Interviewer: This site on Metallibacterium acetolactate synthase asks a binder to satisfy a strand's polar backbone while covering the greasy side chains between that strand and a helix. Our binder is a nanobody, numbered sequentially rather than by an antibody scheme.

Target: MIQRLHVTLLDVEGALQRLLGTAERRGFHVLQLHAEVGAGAVCTVALTLEGARDAELLRRQLERLHEVREVSLAPE

Starting nanobody: QVQLQESGGGLVQAGGSLRLSCTTSGRTSSIKVLSWFRQAPGEEREFVGAILVRLGFRYYADSVKGRFTISRDNAKNTFYLQMNSLKTEDTAVYYCAAGTSGEISINAEAYNYWGQGTQVTVSS

How do they meet?

Designer: Binder Gly102 and Ile104, in CDR3, form backbone hydrogen bonds with target Ala35 and Leu33. In CDR2, Phe57 covers target Leu16, Gln17, Leu20 and Leu33, while framework Lys65 pairs with target Glu24. All structures and binding effects here come from prediction, not laboratory measurement. Each mutant is compared with the template, the best design so far.

Interviewer: What happens to binding when the nanobody carries Leu52Phe?

Designer: Predicted binding improves, and this becomes the template. In CDR2, leucine only grazes target Leu16, Leu33 and Ala35, whereas phenylalanine rests against all three, probably filling the hydrophobic space better. Binder Gly102 also gains a backbone hydrogen bond to target His34.

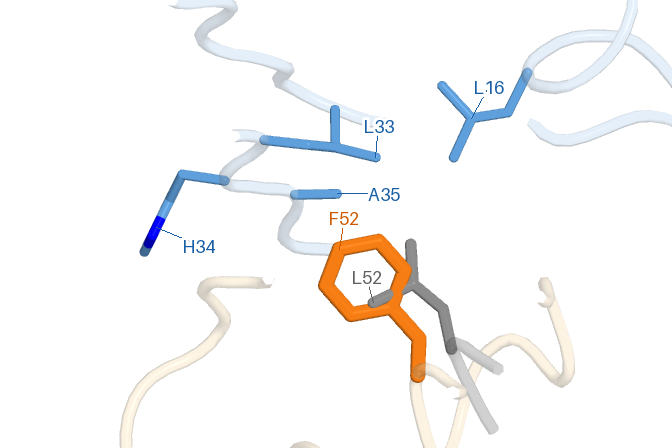
Leu52Phe, with the old side chain gray, the new one orange, and target Leu16, Leu33, His34 and Ala35 blue. Here and below, any dashes link polar atoms that lie close in one sampled model; the text counts only contacts that most of the models share.

Interviewer: Do Arg58Ala and Asn107Asp together make it a weaker binder?

Designer: Far stronger, in fact, by prediction, so both are kept. Neither position holds a steady target contact before or after, and some contacts elsewhere disappear, including binder Gly102's backbone bond with target Ala35. The contacts don't explain the gain, and neither mutation can be credited alone.

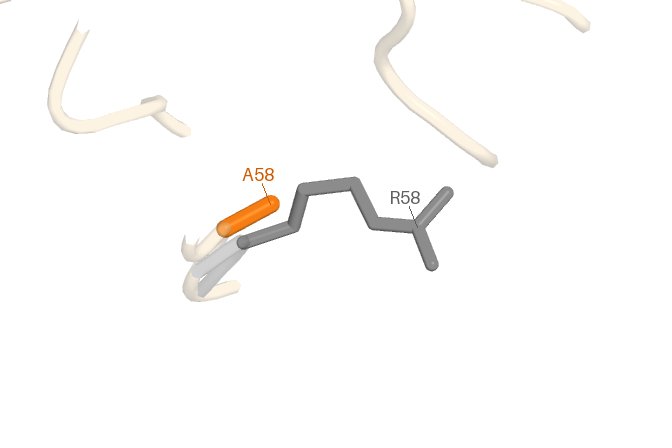
Arg58Ala, with no target residue near enough to draw.

Interviewer: Does Leu55Phe reduce affinity?

Designer: Yes, computed affinity falls sharply. The template's CDR2 leucine lies against target Val12, while the mutant has no reliable placement. The ring may be too bulky here.

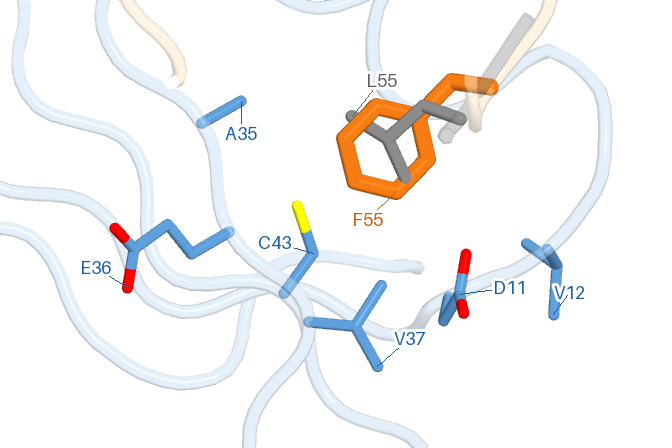
Leu55Phe beside target Asp11, Val12, Ala35, Glu36, Val37 and Cys43.

Interviewer: Would Glu109Ser strengthen the grip?

Designer: No, modelled binding stays roughly where it was, and the template stands. Neither side chain at this CDR3 position engages the target, so the charge seems dispensable.

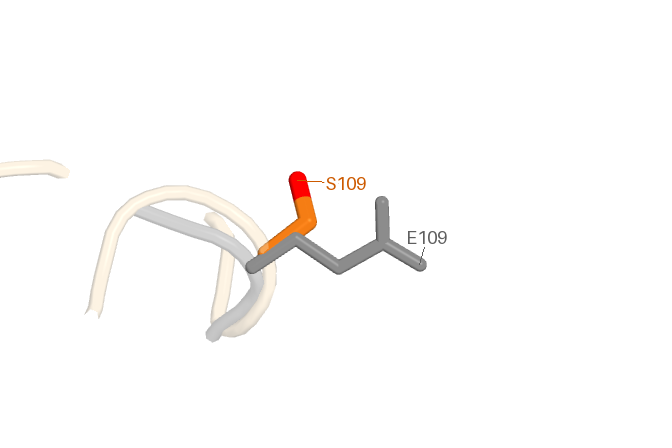
Glu109Ser, with no target residue close enough to show.

Interviewer: Is binding better after Lys32Gln, Val53Leu, Leu55Phe and Glu109Ser, or not?

Designer: It's predicted to be much worse. Of these positions only 55 touches the target, trading Val12 for Val37 and Cys43. Binder Arg54 gains a salt bridge with target Asp11, but binder Phe52 and Gly102 lose target His34, and binder Tyr59 loses target Leu20. Leu55Phe is the likeliest cause, given its result alone.

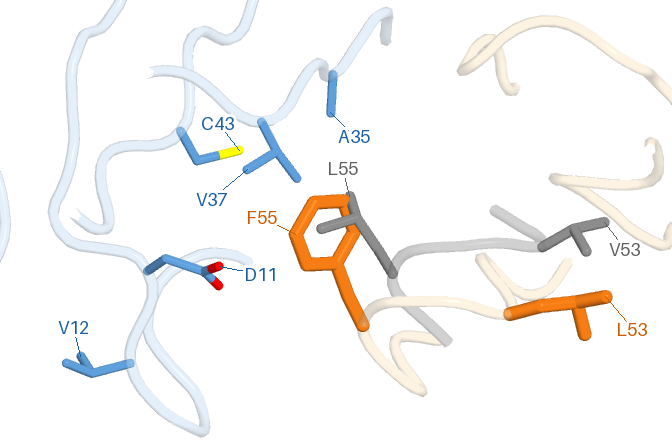
Leu55Phe and Val53Leu with target Asp11, Val12, Ala35, Val37 and Cys43.

Interviewer: What happens with Leu34Ile?

Designer: Binding is expected to stay level, so the template is unchanged. This conservative CDR1 swap has no lasting target contact in either form.

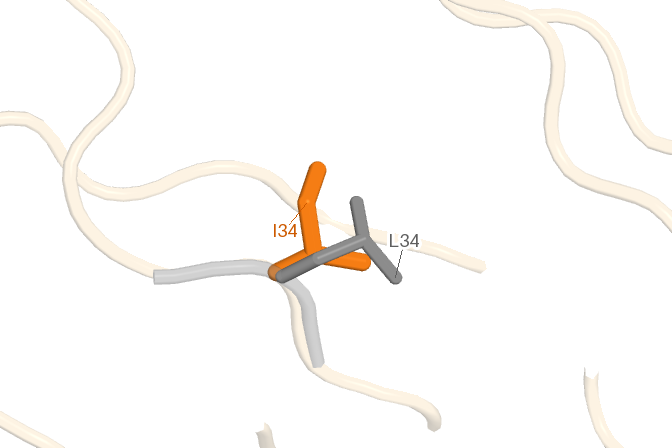
Leu34Ile, with no target residue within drawing distance.

Interviewer: Might combining Leu34Ile, Gly102Lys, Glu103Leu and Glu109Ser weaken binding?

Designer: No, it's predicted to be stronger, and all four enter the template. Where glycine's backbone bonded to target His34, Lys102 pairs with the backbone of target Ala35 and lies along target Glu36, forming a salt bridge. Leu103 covers target Gln32 as well as the His34 that glutamate touched, and binder Phe57 regains target Leu33. The other two mutations make no steady contact and are neutral alone, which points to 102 and 103 without separating them.

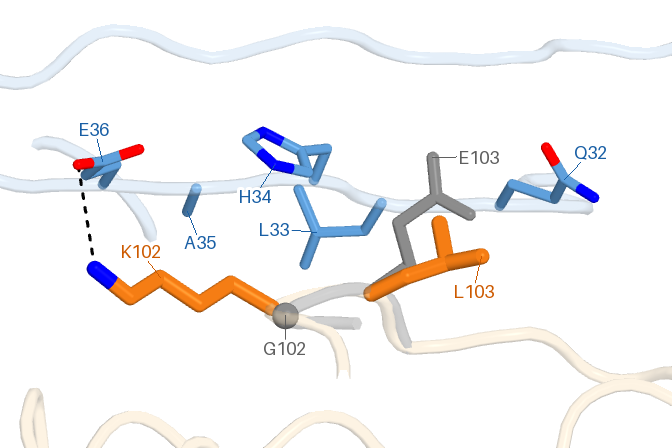
Gly102Lys and Glu103Leu along target Gln32, Leu33, His34, Ala35 and Glu36.

Interviewer: Do Phe52Trp, Leu103Gln, Ile104Trp and Ser105Tyr reduce affinity?

Designer: Yes, predicted affinity drops steeply. In the template, Phe52 and Ile104 both press on target Leu33, with binder Leu103 over target Gln32 and His34. The mutant cannot be placed with confidence, so crowding by the larger rings is only a guess.

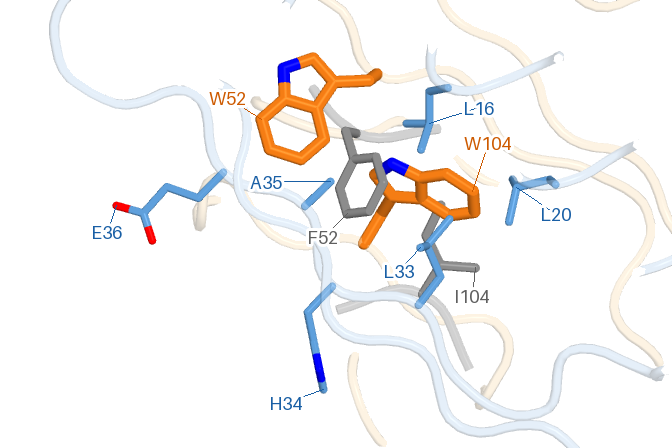
Ile104Trp and Phe52Trp with target Leu16, Leu20, Leu33, His34, Ala35 and Glu36.

Interviewer: Would Leu103Tyr with Ser105Tyr tighten the grip?

Designer: No, the modelled grip weakens. Tyr103 keeps target His34 but shifts from Gln32 to Leu33, while binder Tyr105 settles on target Gln32, which serine only brushed. Despite some new contacts elsewhere, binder Lys102 stops packing against target Glu36. Two rings may fit this strand awkwardly.

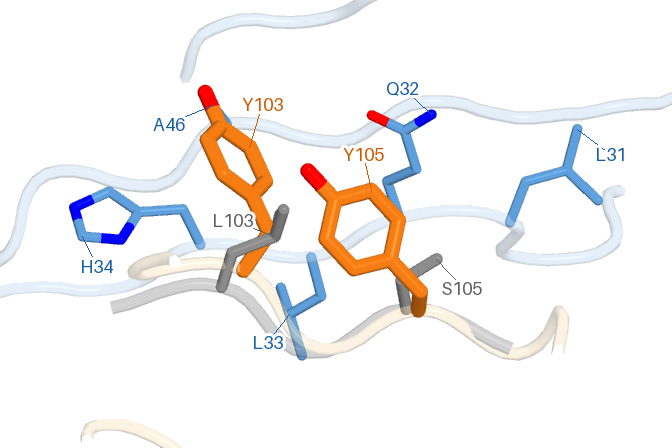
Leu103Tyr and Ser105Tyr with target Leu31, Gln32, Leu33, His34 and Ala46.

Interviewer: Is binding better after Leu103Met and Ile106His?

Designer: No, it's computed to be worse. Methionine keeps target Gln32 but loses His34. Histidine preserves isoleucine's backbone pairing and packing with target Leu31 and adds a hydrogen bond to the backbone of target Val30. That bond perhaps fails to offset poorer packing, though either mutation could be responsible.

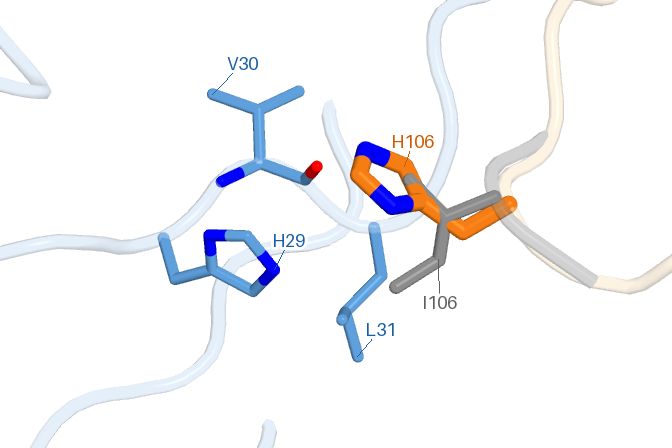
Ile106His beside target His29, Val30 and Leu31.

Interviewer: What happens when the binder carries Ser101Asp, Leu103Gly, Ile104Phe and Asp107Pro?

Designer: Predicted binding deteriorates greatly. Glycine gives up leucine's packing on target Gln32 and His34. Phe104 keeps its hold on target Leu33 and reaches Val30, which binder Tyr59 loses. Binder Asp101 and Pro107, at positions previously out of contact, merely skim the target. Glycine and proline might also disturb the loop's shape.

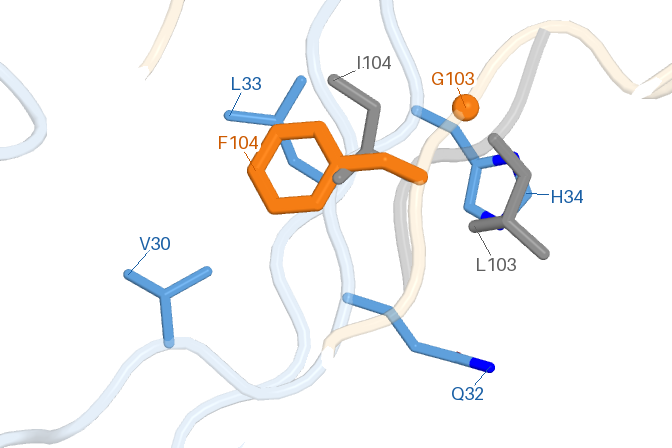
Ile104Phe and Leu103Gly with target Val30, Gln32, Leu33 and His34.

Interviewer: I wonder whether Leu103Asp makes a weaker binder.

Designer: Not weaker, just about equivalent in the prediction, so leucine stays. Aspartate hydrogen-bonds to target Gln32 and His34 and still rests against the histidine. These polar partners can apparently be served by either hydrogen bonding or nonpolar packing.

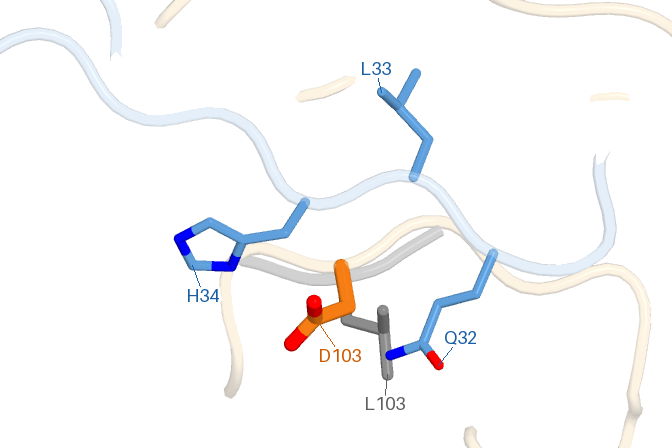
Leu103Asp beside target Gln32, Leu33 and His34.

Interviewer: Does Lys102Asn reduce affinity?

Designer: No, computed affinity seems steady, and lysine remains. Asparagine loses the salt bridge and packing with target Glu36 but keeps the backbone bond with Ala35, suggesting that the charge pair is optional. Binder Phe57 leaves target Leu33 here and with Leu103Asp, so that loss alone seems to cost little.

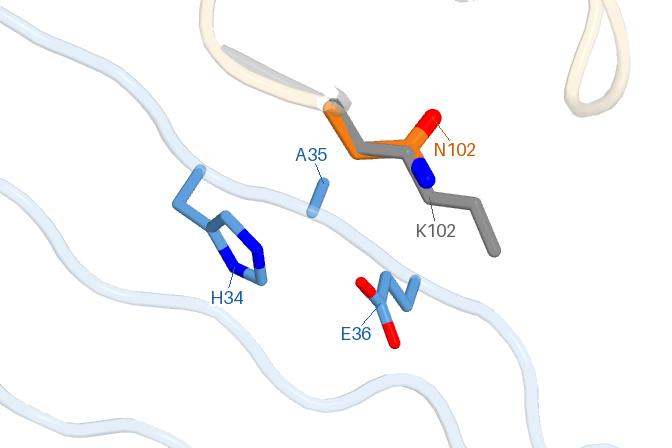
Lys102Asn beside target His34, Ala35 and Glu36.

Interviewer: Would Tyr59Ile, Lys102Phe, Leu103Ser and Ile106Val strengthen the grip?

Designer: No, the predicted grip is far weaker. Binder Tyr59 lies against target Leu20, Glu24 and Val30 and hydrogen-bonds to Glu24, whereas isoleucine scarcely reaches target Leu20 and Leu33. Binder Phe102 and Val106 retain their backbone pairing, though the salt bridge to target Glu36 goes, and Ser103 exchanges packing for a hydrogen bond to target His34. Losing the tyrosine is a plausible main cause, but it isn't isolated.

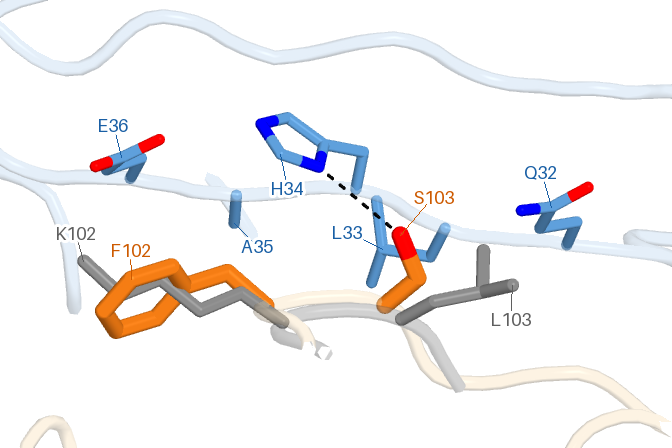
Lys102Phe and Leu103Ser along target Gln32, Leu33, His34, Ala35 and Glu36.

Interviewer: Is binding better after Ser105Lys, or not?

Designer: It's expected to be worse. Serine lightly touches target Leu31 and Gln32, while lysine leans on Gln32. Binder Ile106 gains target His29 and binder Phe57 loses target Leu33, but both shifts also accompany the neutral Leu103Asp. The contacts leave the decline unexplained, although a small residue may simply suit this position.

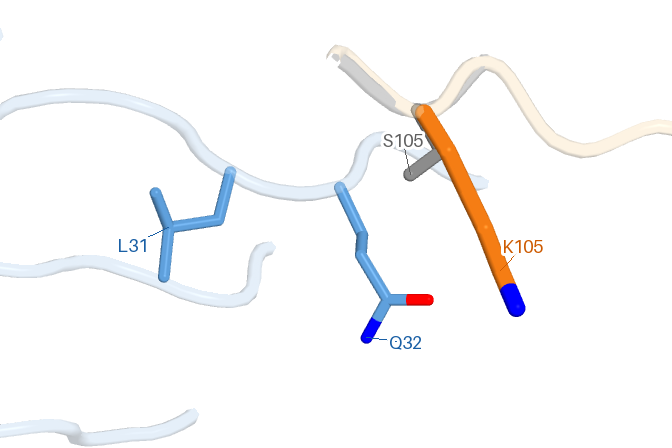
Ser105Lys beside target Leu31 and Gln32.

Interviewer: What happens to binding with Leu55Val?

Designer: It deteriorates sharply in the prediction. In this template, leucine brushes target Asp11, Leu16, Ala35 and Val37. The shorter valine has no steady contact, and binder Lys102 loses its packing on target Glu36. Such light contacts hardly explain so large an effect, but since phenylalanine also fares badly, leucine's particular length and shape probably matter.

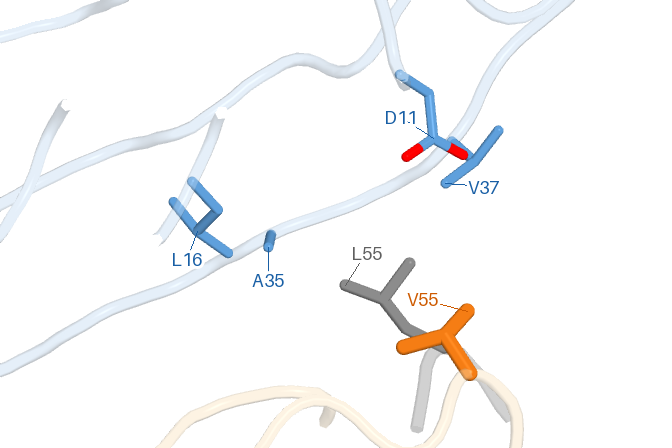
Leu55Val with target Asp11, Leu16, Ala35 and Val37.

Interviewer: Can you tell me whether Leu103Gly with Ile104Phe makes a weaker binder?

Designer: Yes, a weaker one, as modelled. Glycine again surrenders the packing on target Gln32 and His34, while phenylalanine keeps target Leu33 and adds Val30. Either a looser backbone or a bulkier neighbor could be the cost. The drop is milder than when Ser101Asp and Asp107Pro are included, suggesting that one or both add harm.

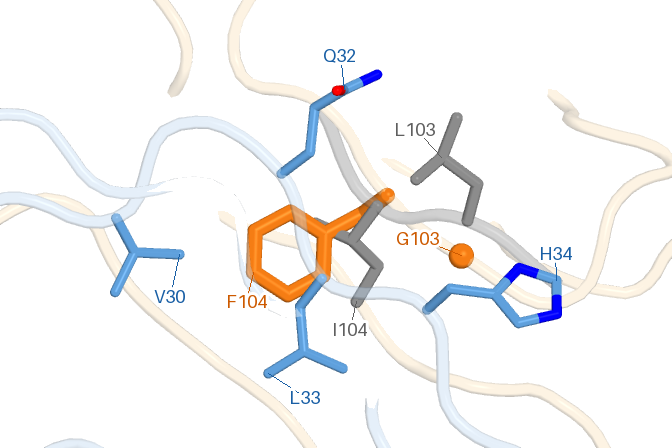
Ile104Phe and Leu103Gly beside target Val30, Gln32, Leu33 and His34.

Interviewer: Do Phe52Leu and Lys102Leu reduce affinity?

Designer: Yes, predicted affinity decreases. Phenylalanine's packing on target Leu33, His34 and Ala35 gives way to glancing contact with Leu16 and Leu33. Binder Leu102 keeps the backbone bond with target Ala35 and packs there, but loses target Glu36. Since asparagine does without that glutamate and Leu52Phe helps alone, the reversal at 52 is the likelier cause.

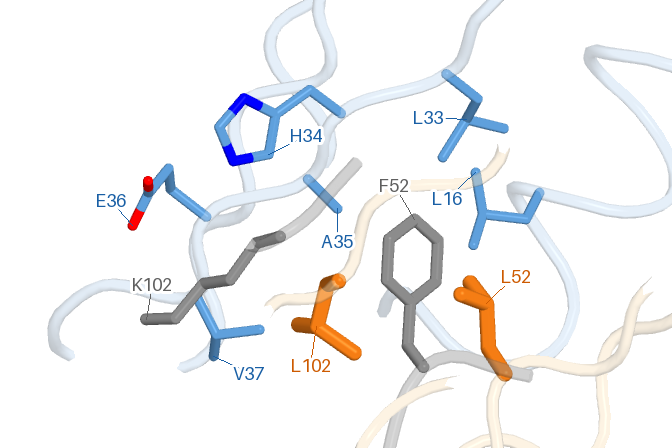
Lys102Leu and Phe52Leu with target Leu16, Leu33, His34, Ala35, Glu36 and Val37.

Interviewer: Which design comes out best overall?

Designer: The template carrying Leu34Ile, Leu52Phe, Arg58Ala, Gly102Lys, Glu103Leu, Asn107Asp and Glu109Ser. It is predicted to bind far better than the starting nanobody, and its interface is modelled with confidence.

Final nanobody: QVQLQESGGGLVQAGGSLRLSCTTSGRTSSIKVISWFRQAPGEEREFVGAIFVRLGFAYYADSVKGRFTISRDNAKNTFYLQMNSLKTEDTAVYYCAAGTSKLISIDASAYNYWGQGTQVTVSS

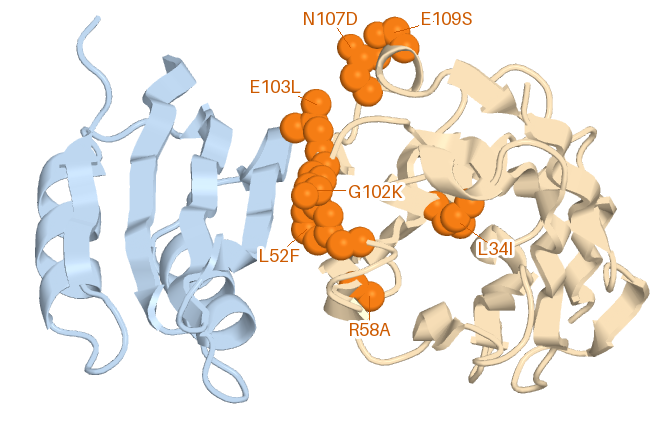
The final complex, with the target pale blue, the binder pale orange, and side chains that differ from the start as orange spheres.

Interviewer: So what does this target want from a binder?

Designer: The predictions favor a CDR3 that runs along the target strand, with the backbones of binder 102, 104 and 106 bonded to target Ala35, Leu33 and Leu31. Lysine or asparagine serves at 102, and leucine or aspartate at 103, where both engage target Gln32 and His34. Serine is favored at 105, and isoleucine at 104 and 106, although the isoleucines are only ever replaced alongside other mutations.

In CDR2, they favor phenylalanine at 52 over target Leu33 to Ala35, and leucine at 55. Binder Phe57 and Tyr59 supply aromatic cover for the helix, and Tyr59 and framework Lys65 offer target Glu24 a hydrogen bond and a salt bridge, though binder Asp62 leaves a like charge nearby. Ala58 and Asp107 are favored as a pair despite making no steady contact.

The predictions argue against phenylalanine or valine at 55, lysine at 105, and combinations that load CDR3 with aromatic rings, put glycine at 103 or remove Tyr59. Along this strand, they favor side chains that fit the existing backbone pairing over bulkier ones that merely reach more of the target.